A surface that mixes oily and charged side chains poses a chemical problem: a binder has to cover the oily ones without stranding the charges away from water. The helices and loops at this site on a Staphylococcus metal dependent hydrolase form such a surface, and the binder is a nanobody. Every structure and outcome here is computed, and none of these binders has been made or tested.

Target: MQQSDVISAAKKYMESIHQNDYTGHDIAHVYRVTALAKSIAENEGVNDTLVIELACLLHDTVDEKVVDANKQYVELKSFLSSLSLSTEDQEHILFIINNMSYRNGKNDHVTLSLEGQIVRDADRLDAIGAIGVCTNISICRTLW

Starting nanobody: EVQLVESGGGLVQAGGSLRLSCVASGISLSGKSMAWYRQPPGNERDWVATILDVGTFEADSVKGRFTVSRDNAKNTLYLQMNSLEPEDTATYYCWDVDDNIWGQGTLVTVSS

Structure prediction before any mutation:
Amino acid sequence: MQQSDVISAAKKYMESIHQNDYTGHDIAHVYRVTALAKSIAENEGVNDTLVIELACLLHDTVDEKVVDANKQYVELKSFLSSLSLSTEDQEHILFIINNMSYRNGKNDHVTLSLEGQIVRDADRLDAIGAIGVCTNISICRTLW
Amino acid sequence: EVQLVESGGGLVQAGGSLRLSCVASGISLSGKSMAWYRQPPGNERDWVATILDVGTFEADSVKGRFTVSRDNAKNTLYLQMNSLEPEDTATYYCWDVDDNIWGQGTLVTVSS
Repeated sequence: MQQSDVISAAKKYMESIHQNDYTGHDIAHVYRVTALAKSIAENEGVNDTLVIELACLLHDTVDEKVVDANKQYVELKSFLSSLSLSTEDQEHILFIINNMSYRNGKNDHVTLSLEGQIVRDADRLDAIGAIGVCTNISICRTLW
Repeated sequence: EVQLVESGGGLVQAGGSLRLSCVASGISLSGKSMAWYRQPPGNERDWVATILDVGTFEADSVKGRFTVSRDNAKNTLYLQMNSLEPEDTATYYCWDVDDNIWGQGTLVTVSS
């Protein structure tokens, strides 16, 4: 399975999870975060972006606030195992997704890889952009 | 008590440079979403720059001239301002975005 096929499969999986998003807000958020993360990765000299892209595409496929979050997590793990990814990459993606959220300093002590930091930065920047910051950044203007 | 204290402002001629500092106490800046805002005289507060874990972002009006950085050992956020223009005249504020804590500001005046 080529890298482009893996990315396409992840996009389809993410879109199926968000299929009841009649406004497109959740899907648009995911694609903005992915685009922002790729831009940050380029700036940091990171050339192999597969883990970054997959973590971005999949980071909102488990909602910890709903009663079926454990079922969603098992489904995500199953999906990742269906891809042509090493066990190391699968575990890395899951670690990023599980530990990227900021909640009252709860994740202050978690050490993320550079890839994880890039994904978390992109998610934080999208949240900040939702409050008006992105109208002043050229890449954000193309995404909003 | 958590405090952010800005310093380094002053009067500078157009084309000059300044480096602003924002020293934090009572909180660690490591890994925080931190930003610089500015309020020109008689105007609203405008976003200038943001630093996250590894990424930095600057408003288009200052891109290429201003650089935000952080020194975790000194618990200090910096704004390096080069090629200053009279339109950069403002009170500059440090903001901990995650905790919604603002500094008191430092005045920068750029003369023609």

Residues are numbered sequentially along each chain, not by an antibody scheme. Changes are always in the binder, and each design is compared with the parent, the best design so far.

## Design 1: position 57

Phe57, in CDR2, rests against the target's Ile40 and Leu125. Does the Phe57 to Tyr variant retain less affinity than the starting nanobody?

Prediction: No, it holds much more, and it becomes the parent. The ring keeps both contacts and gains a hydrogen bond to target Asp121. A hydroxyl plausibly suits this border between oily and charged surface. The pose also shifts, bringing binder Trp47 and Thr50 against target Ile128, so the new bond may be only part of the reason.

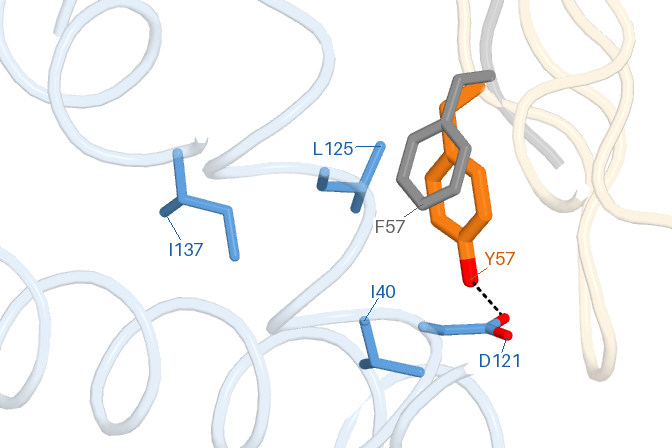
Phe57 to Tyr near target Ile40, Asp121 and Leu125, with the old side chain gray, the new one orange and target residues blue. The close-ups each come from a single predicted structure, whose polar contacts are dashed; the text counts only contacts that most of the models share.

## Design 2: positions 57 and 99

Tyr57 touches the target's Ile40, Leu125 and Asp121, while Asp99, in CDR3, hydrogen-bonds to target Tyr102. Does Tyr57 to Asp with Asp99 to Phe strengthen predicted binding?

Prediction: No, binding gets far weaker, and no reliable pose emerges. Replacing the ring with an acid beside target Asp121 probably costs packing and adds repulsion, though Phe99 may share the blame.

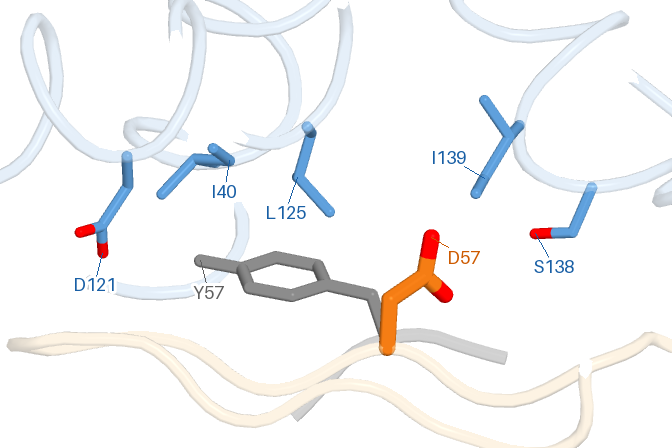
Tyr57 to Asp, with target Ile40, Asp121 and Leu125.

## Design 3: positions 55 and 57

The backbone of Gly55, in CDR2, hydrogen-bonds to target Asp121, as does nearby Tyr57. If a variant with Gly55 to Lys and Tyr57 to Lys were made, would it be expected to lose grip?

Prediction: Yes, its grip would loosen greatly, and the model cannot place it with confidence. Lysines might seem natural partners for an aspartate, but one removes the ring from the oily surface and the other may crowd the loop.

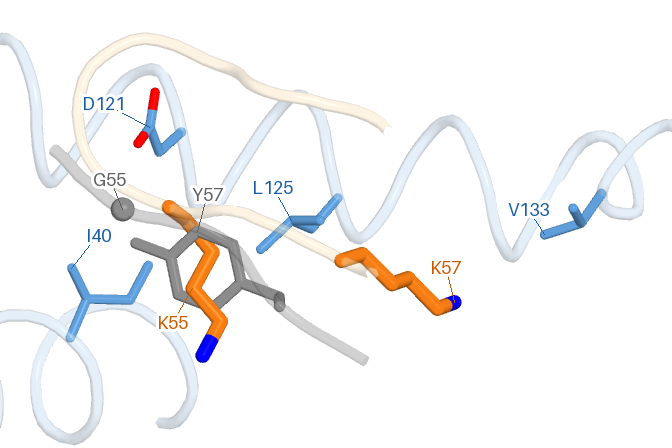
Gly55 to Lys and Tyr57 to Lys, with target Ile40, Asp121 and Leu125.

## Design 4: positions 53 and 98

Asp53, in CDR2, forms a salt bridge with target Arg120, touches Gln117 and bonds through its backbone to Asp121. Asp98, in CDR3, pairs with target Arg124 and touches Tyr102. Does Asp53 to Ala with Asp98 to Ile favour binding or disfavour it?

Prediction: It strongly disfavours it, leaving no dependable pose. Both arginines lose an acidic partner, a likely cause, although the two losses cannot be weighed separately.

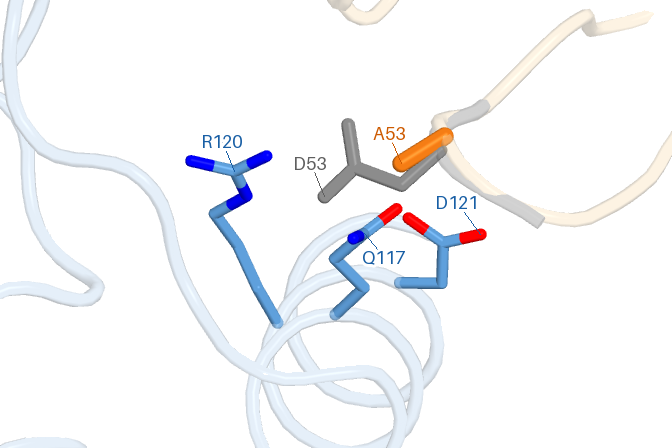
Asp53 to Ala, with target Gln117, Arg120 and Asp121.

## Design 5: positions 28 and 33

In CDR1, Ser28 has no lasting contact with the target, and Ser33 only grazes target Arg124. Does the variant with Ser28 to Thr and Ser33 to Gly retain less affinity than the parent?

Prediction: No, it holds more, and both changes are carried forward. Neither residue gains a contact, but binder Gly31 forms a backbone hydrogen bond to target Arg124, and binder Lys32 meets target Tyr102. Meanwhile Gly55 and Tyr57 lose their bonds to target Asp121, so those appear dispensable. The pair may let CDR1 settle differently.

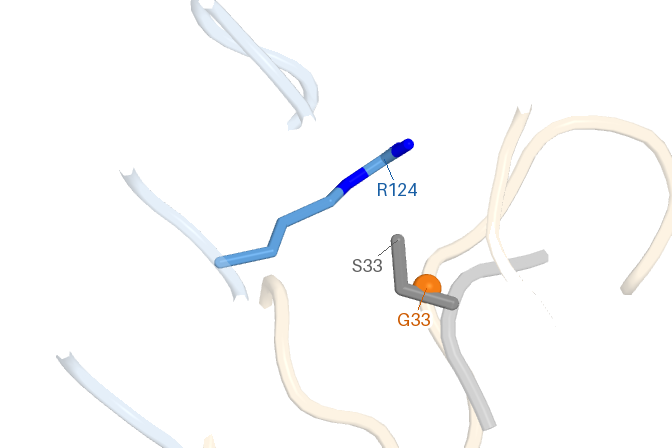
Ser33 to Gly, beside target Arg124.

## Design 6: position 99

Asp99 now lies against target Arg103 and hydrogen-bonds to the backbone of Asn104. Does Asp99 to Ser strengthen predicted binding?

Prediction: No, binding stays about the same, and the parent stands. Ser99 touches target Tyr102 instead, and binder Lys32 gains a salt bridge with target Asp108. The gains and losses seem to cancel.

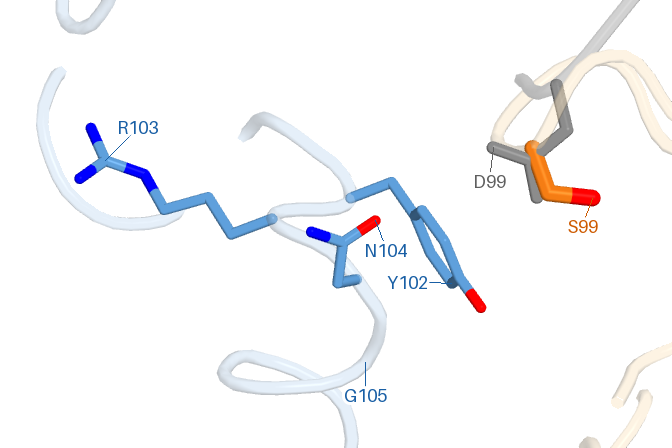
Asp99 to Ser, with target Tyr102, Arg103 and Asn104.

## Design 7: positions 31 and 99

Gly31 reaches target Arg124 through its backbone, and Asp99 still meets target Arg103 and Asn104. Would a variant with Gly31 to Glu and Asp99 to Ser be expected to lose grip?

Prediction: No, its grip stays about the same, so the parent remains. Ser99 behaves as before. Glu31 keeps the backbone bond and adds hydrogen bonds to target His109, but it sits near target Asp108, whose like charge may offset them.

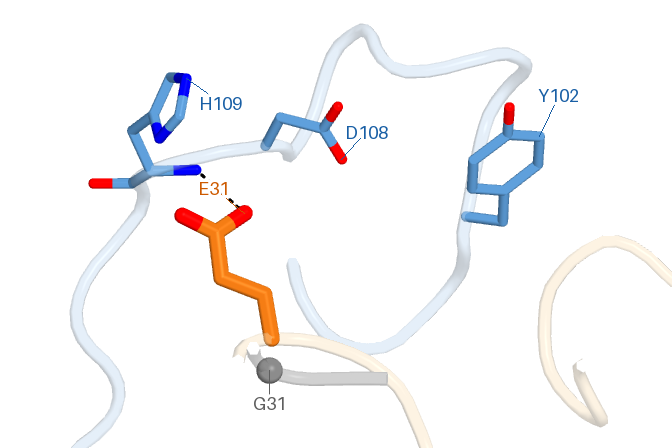
Gly31 to Glu, with target Asp108 and His109.

## Design 8: positions 34 and 99

Met34, in CDR1, makes no persistent target contact, while Asp99 lies by target Arg103 and Asn104. Does Met34 to Leu with Asp99 to Ser favour binding or disfavour it?

Prediction: It favours it, and this design becomes the parent. Ser99 again meets target Tyr102, and binder Lys32 pairs with target Asp108. Since Ser99 alone is neutral, the gain points to Leu34, at least in this combination. Leu34 has no steady contact either, so the contacts do not explain it.

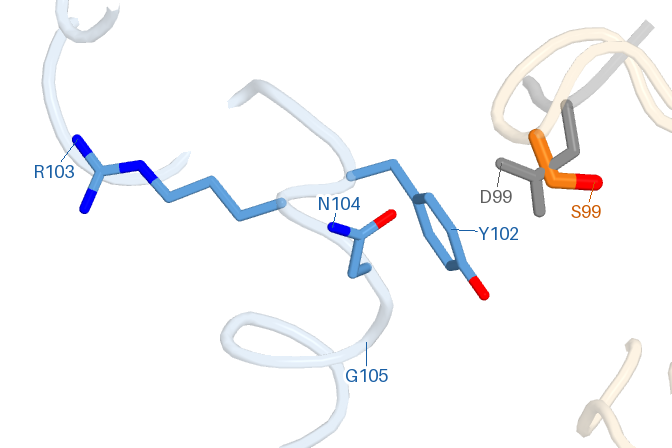
Asp99 to Ser, with the target loop from Tyr102 to Gly105.

## Design 9: positions 32 and 53

Lys32 touches target Tyr102 and pairs with Asp108. Asp53 now bridges target Arg120 and Arg124, despite lying near Asp121. Does the variant with Lys32 to Arg and Asp53 to Phe retain less affinity than the parent?

Prediction: Yes, it retains less. Arg32 reproduces the lysine's contacts, whereas Phe53 keeps the backbone bond to target Asp121 but forfeits both salt bridges. Their loss probably outweighs any relief from repulsion, though neither change is tried alone.

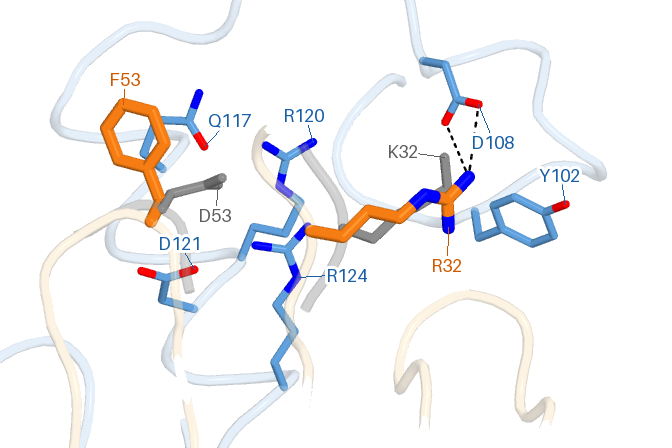
Lys32 to Arg and Asp53 to Phe, with target Tyr102, Asp108, Arg120 and Arg124.

## Design 10: positions 32 and 52

Leu52, in CDR2, nestles against the target's Asp121, Arg124 and Leu125, while Lys32 meets target Tyr102 and Asp108. Does Lys32 to Arg with Leu52 to Phe strengthen predicted binding?

Prediction: No, binding gets much weaker. Arg32 again keeps its partners, and Phe52 even reaches target Ile128. However, binder Tyr37 loses its hydrogen bond to that residue's backbone, and binder Trp95 leaves target Ala127. The larger ring may wedge neighbouring contacts apart.

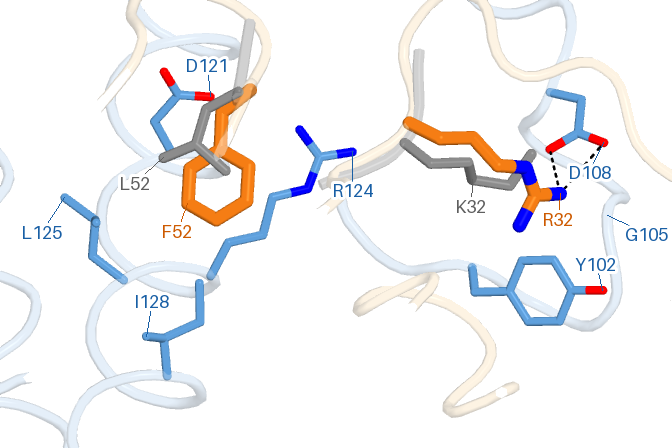
Lys32 to Arg and Leu52 to Phe, with target Asp108, Asp121, Arg124, Leu125 and Ile128.

## Design 11: position 31

Gly31 contributes a backbone hydrogen bond to target Arg124. If the Gly31 to Leu variant were made, would it be expected to lose grip?

Prediction: No, its grip stays essentially the same, and the parent is kept. Leu31 preserves the bond and adds nothing. As with glutamate, the side chain seems to matter little when the backbone makes the contact.

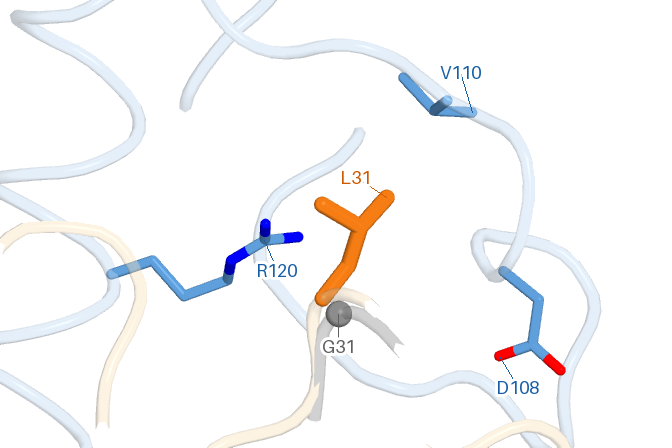
Gly31 to Leu, with target Asp108, Val110 and Arg120.

## Design 12: positions 53 and 57

Asp53 pairs with target Arg120 and Arg124, and Tyr57 now rests on target Leu125 and Ile139. Does Asp53 to Glu with Tyr57 to Phe favour binding or disfavour it?

Prediction: It disfavours it. Glu53 keeps both salt bridges, but Phe57 loses target Ile139, and binder Val54 slips off target Glu44 and Gln117. The longer acid may displace the loop, or the missing hydroxyl may matter, as the first design suggests.

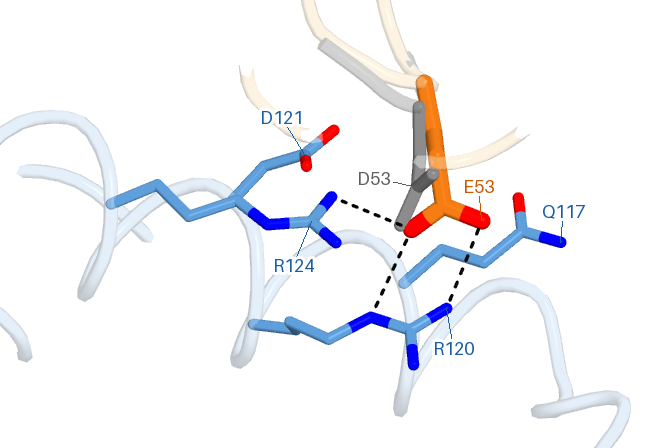
Asp53 to Glu, with target Gln117, Arg120, Asp121 and Arg124.

## Design 13: positions 54 and 95

Val54, in CDR2, touches target Glu44 and Gln117 and bonds through its backbone to Asp121. Trp95, in CDR3, covers target Ala127, Ile128 and Ile131. Does the variant with Val54 to Ala and Trp95 to Phe retain less affinity than the parent?

Prediction: Yes, it retains far less. Ala54 keeps only the backbone bond, and Phe95 reaches only target Ile131. Shrinking both side chains probably leaves two patches underfilled.

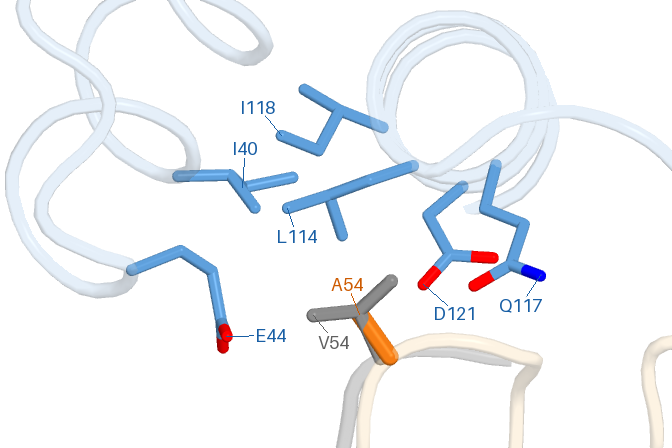
Val54 to Ala, with target Glu44, Gln117, Ile118 and Asp121.

## Design 14: positions 33 and 99

Gly33 just brushes target Arg124, and Ser99 touches target Tyr102. Does Gly33 to Tyr with Ser99 to Tyr strengthen predicted binding?

Prediction: No, binding weakens sharply. Tyr33 lies against target Arg124, but that arginine loses its bonds to binder Gly31 and Asp53, and Tyr99 finds no stable partner. The ring at 33 may disrupt the polar network, though the change at 99 could also contribute.

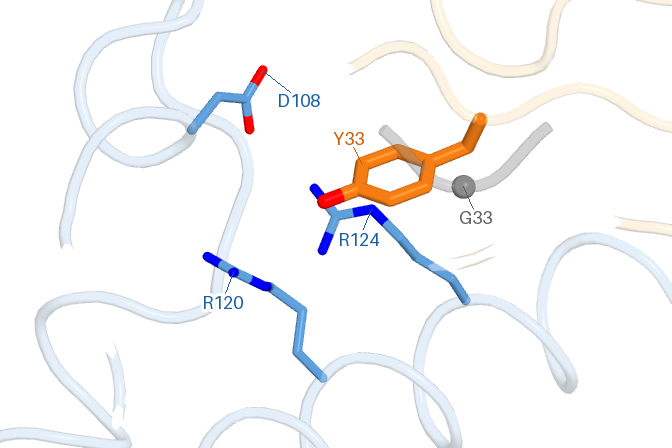
Gly33 to Tyr, with target Asp108, Arg120 and Arg124.

## Design 15: positions 52 and 98

Leu52 touches the target's Asp121, Arg124 and Leu125, while Asp98 pairs with target Arg124 and touches Tyr102. Would a variant with Leu52 to Val and Asp98 to Gln be expected to lose grip?

Prediction: Yes, its grip would loosen a great deal. Val52 no longer reaches target Arg124, and Gln98 touches it without a salt bridge. Binder Trp47 and Trp95 also each lose a contact. Lost reach and lost charge are both plausible causes.

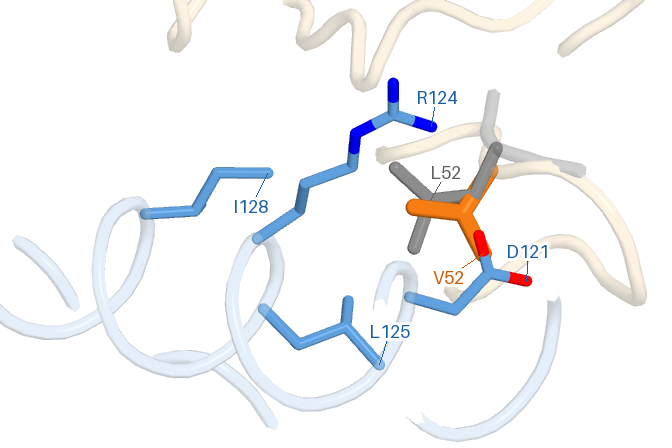
Leu52 to Val, with target Asp121, Arg124, Leu125 and Ile128.

## Design 16: positions 50 and 52

Thr50, in CDR2, rests on target Ile128, and Leu52 on target Asp121, Arg124 and Leu125. Does Thr50 to Ser with Leu52 to Arg favour binding or disfavour it?

Prediction: It heavily disfavours it, and the nanobody adopts a different pose. Arg52 pairs with target Asp121 but lies near the like charge of Arg120, while Ser50 only skims target Leu125. One new salt bridge apparently cannot replace the original hydrophobic fit.

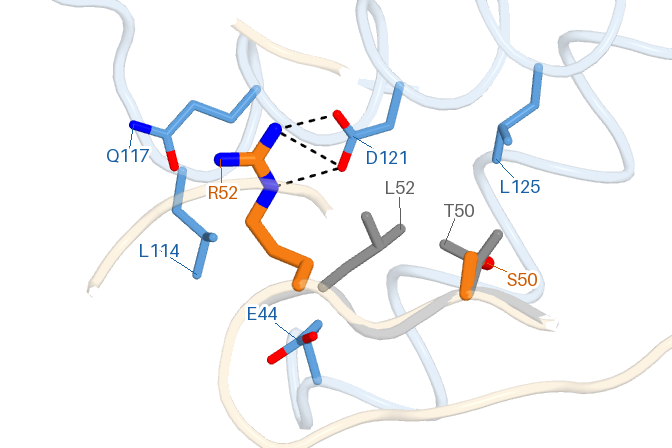
Thr50 to Ser and Leu52 to Arg, with the old binder laid onto the new pose near target Glu44, Gln117, Asp121 and Leu125.

## What the target asks of a binder

The best design is Design 8, which carries Ser28 to Thr, Ser33 to Gly, Met34 to Leu, Phe57 to Tyr and Asp99 to Ser. It is predicted to bind far better than the starting nanobody, with a confidently modelled interface.

Final nanobody: EVQLVESGGGLVQAGGSLRLSCVASGITLSGKGLAWYRQPPGNERDWVATILDVGTYEADSVKGRFTVSRDNAKNTLYLQMNSLEPEDTATYYCWDVDSNIWGQGTLVTVSS

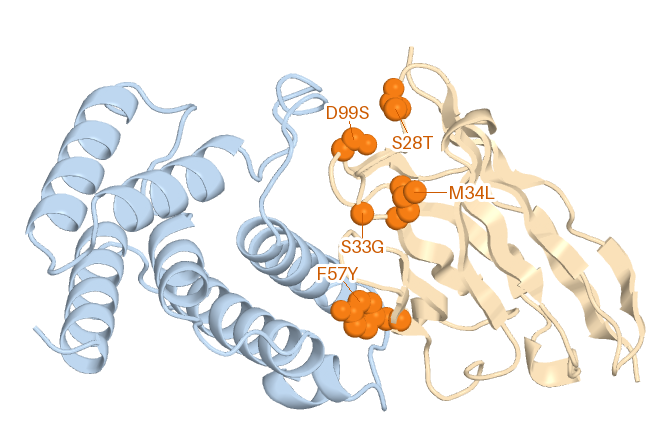
The final complex, with the target pale blue, the binder pale orange and the side chains that differ from the start as orange spheres.

The predictions favour acids at binder positions 53 and 98, facing the target's Arg120 and Arg124, and a close hydrophobic fit along its Leu125, Ile128 and Ile131. That fit comes from binder Thr50, Leu52, Tyr57 and Trp95, with Val54 reaching target Glu44 and Gln117. Framework residues Tyr37, Trp47 and Trp102 extend the packing, and Asp60 pairs with target Arg141, though none of these is varied.

Tyrosine at 57 has the clearest support as a single change. The predictions also favour Leu34 and the Thr28 and Gly33 pair, which probably act indirectly. Position 31 tolerates different side chains, and 99 accepts aspartate or serine.

Most other lessons rest on paired changes and are less certain. They argue against removing the acids, putting charge at 52 or 57, resizing Leu52, trimming Val54 and Trp95, or adding rings at 33 and 99. In these models, a new contact is seldom worth disturbing the ones around it.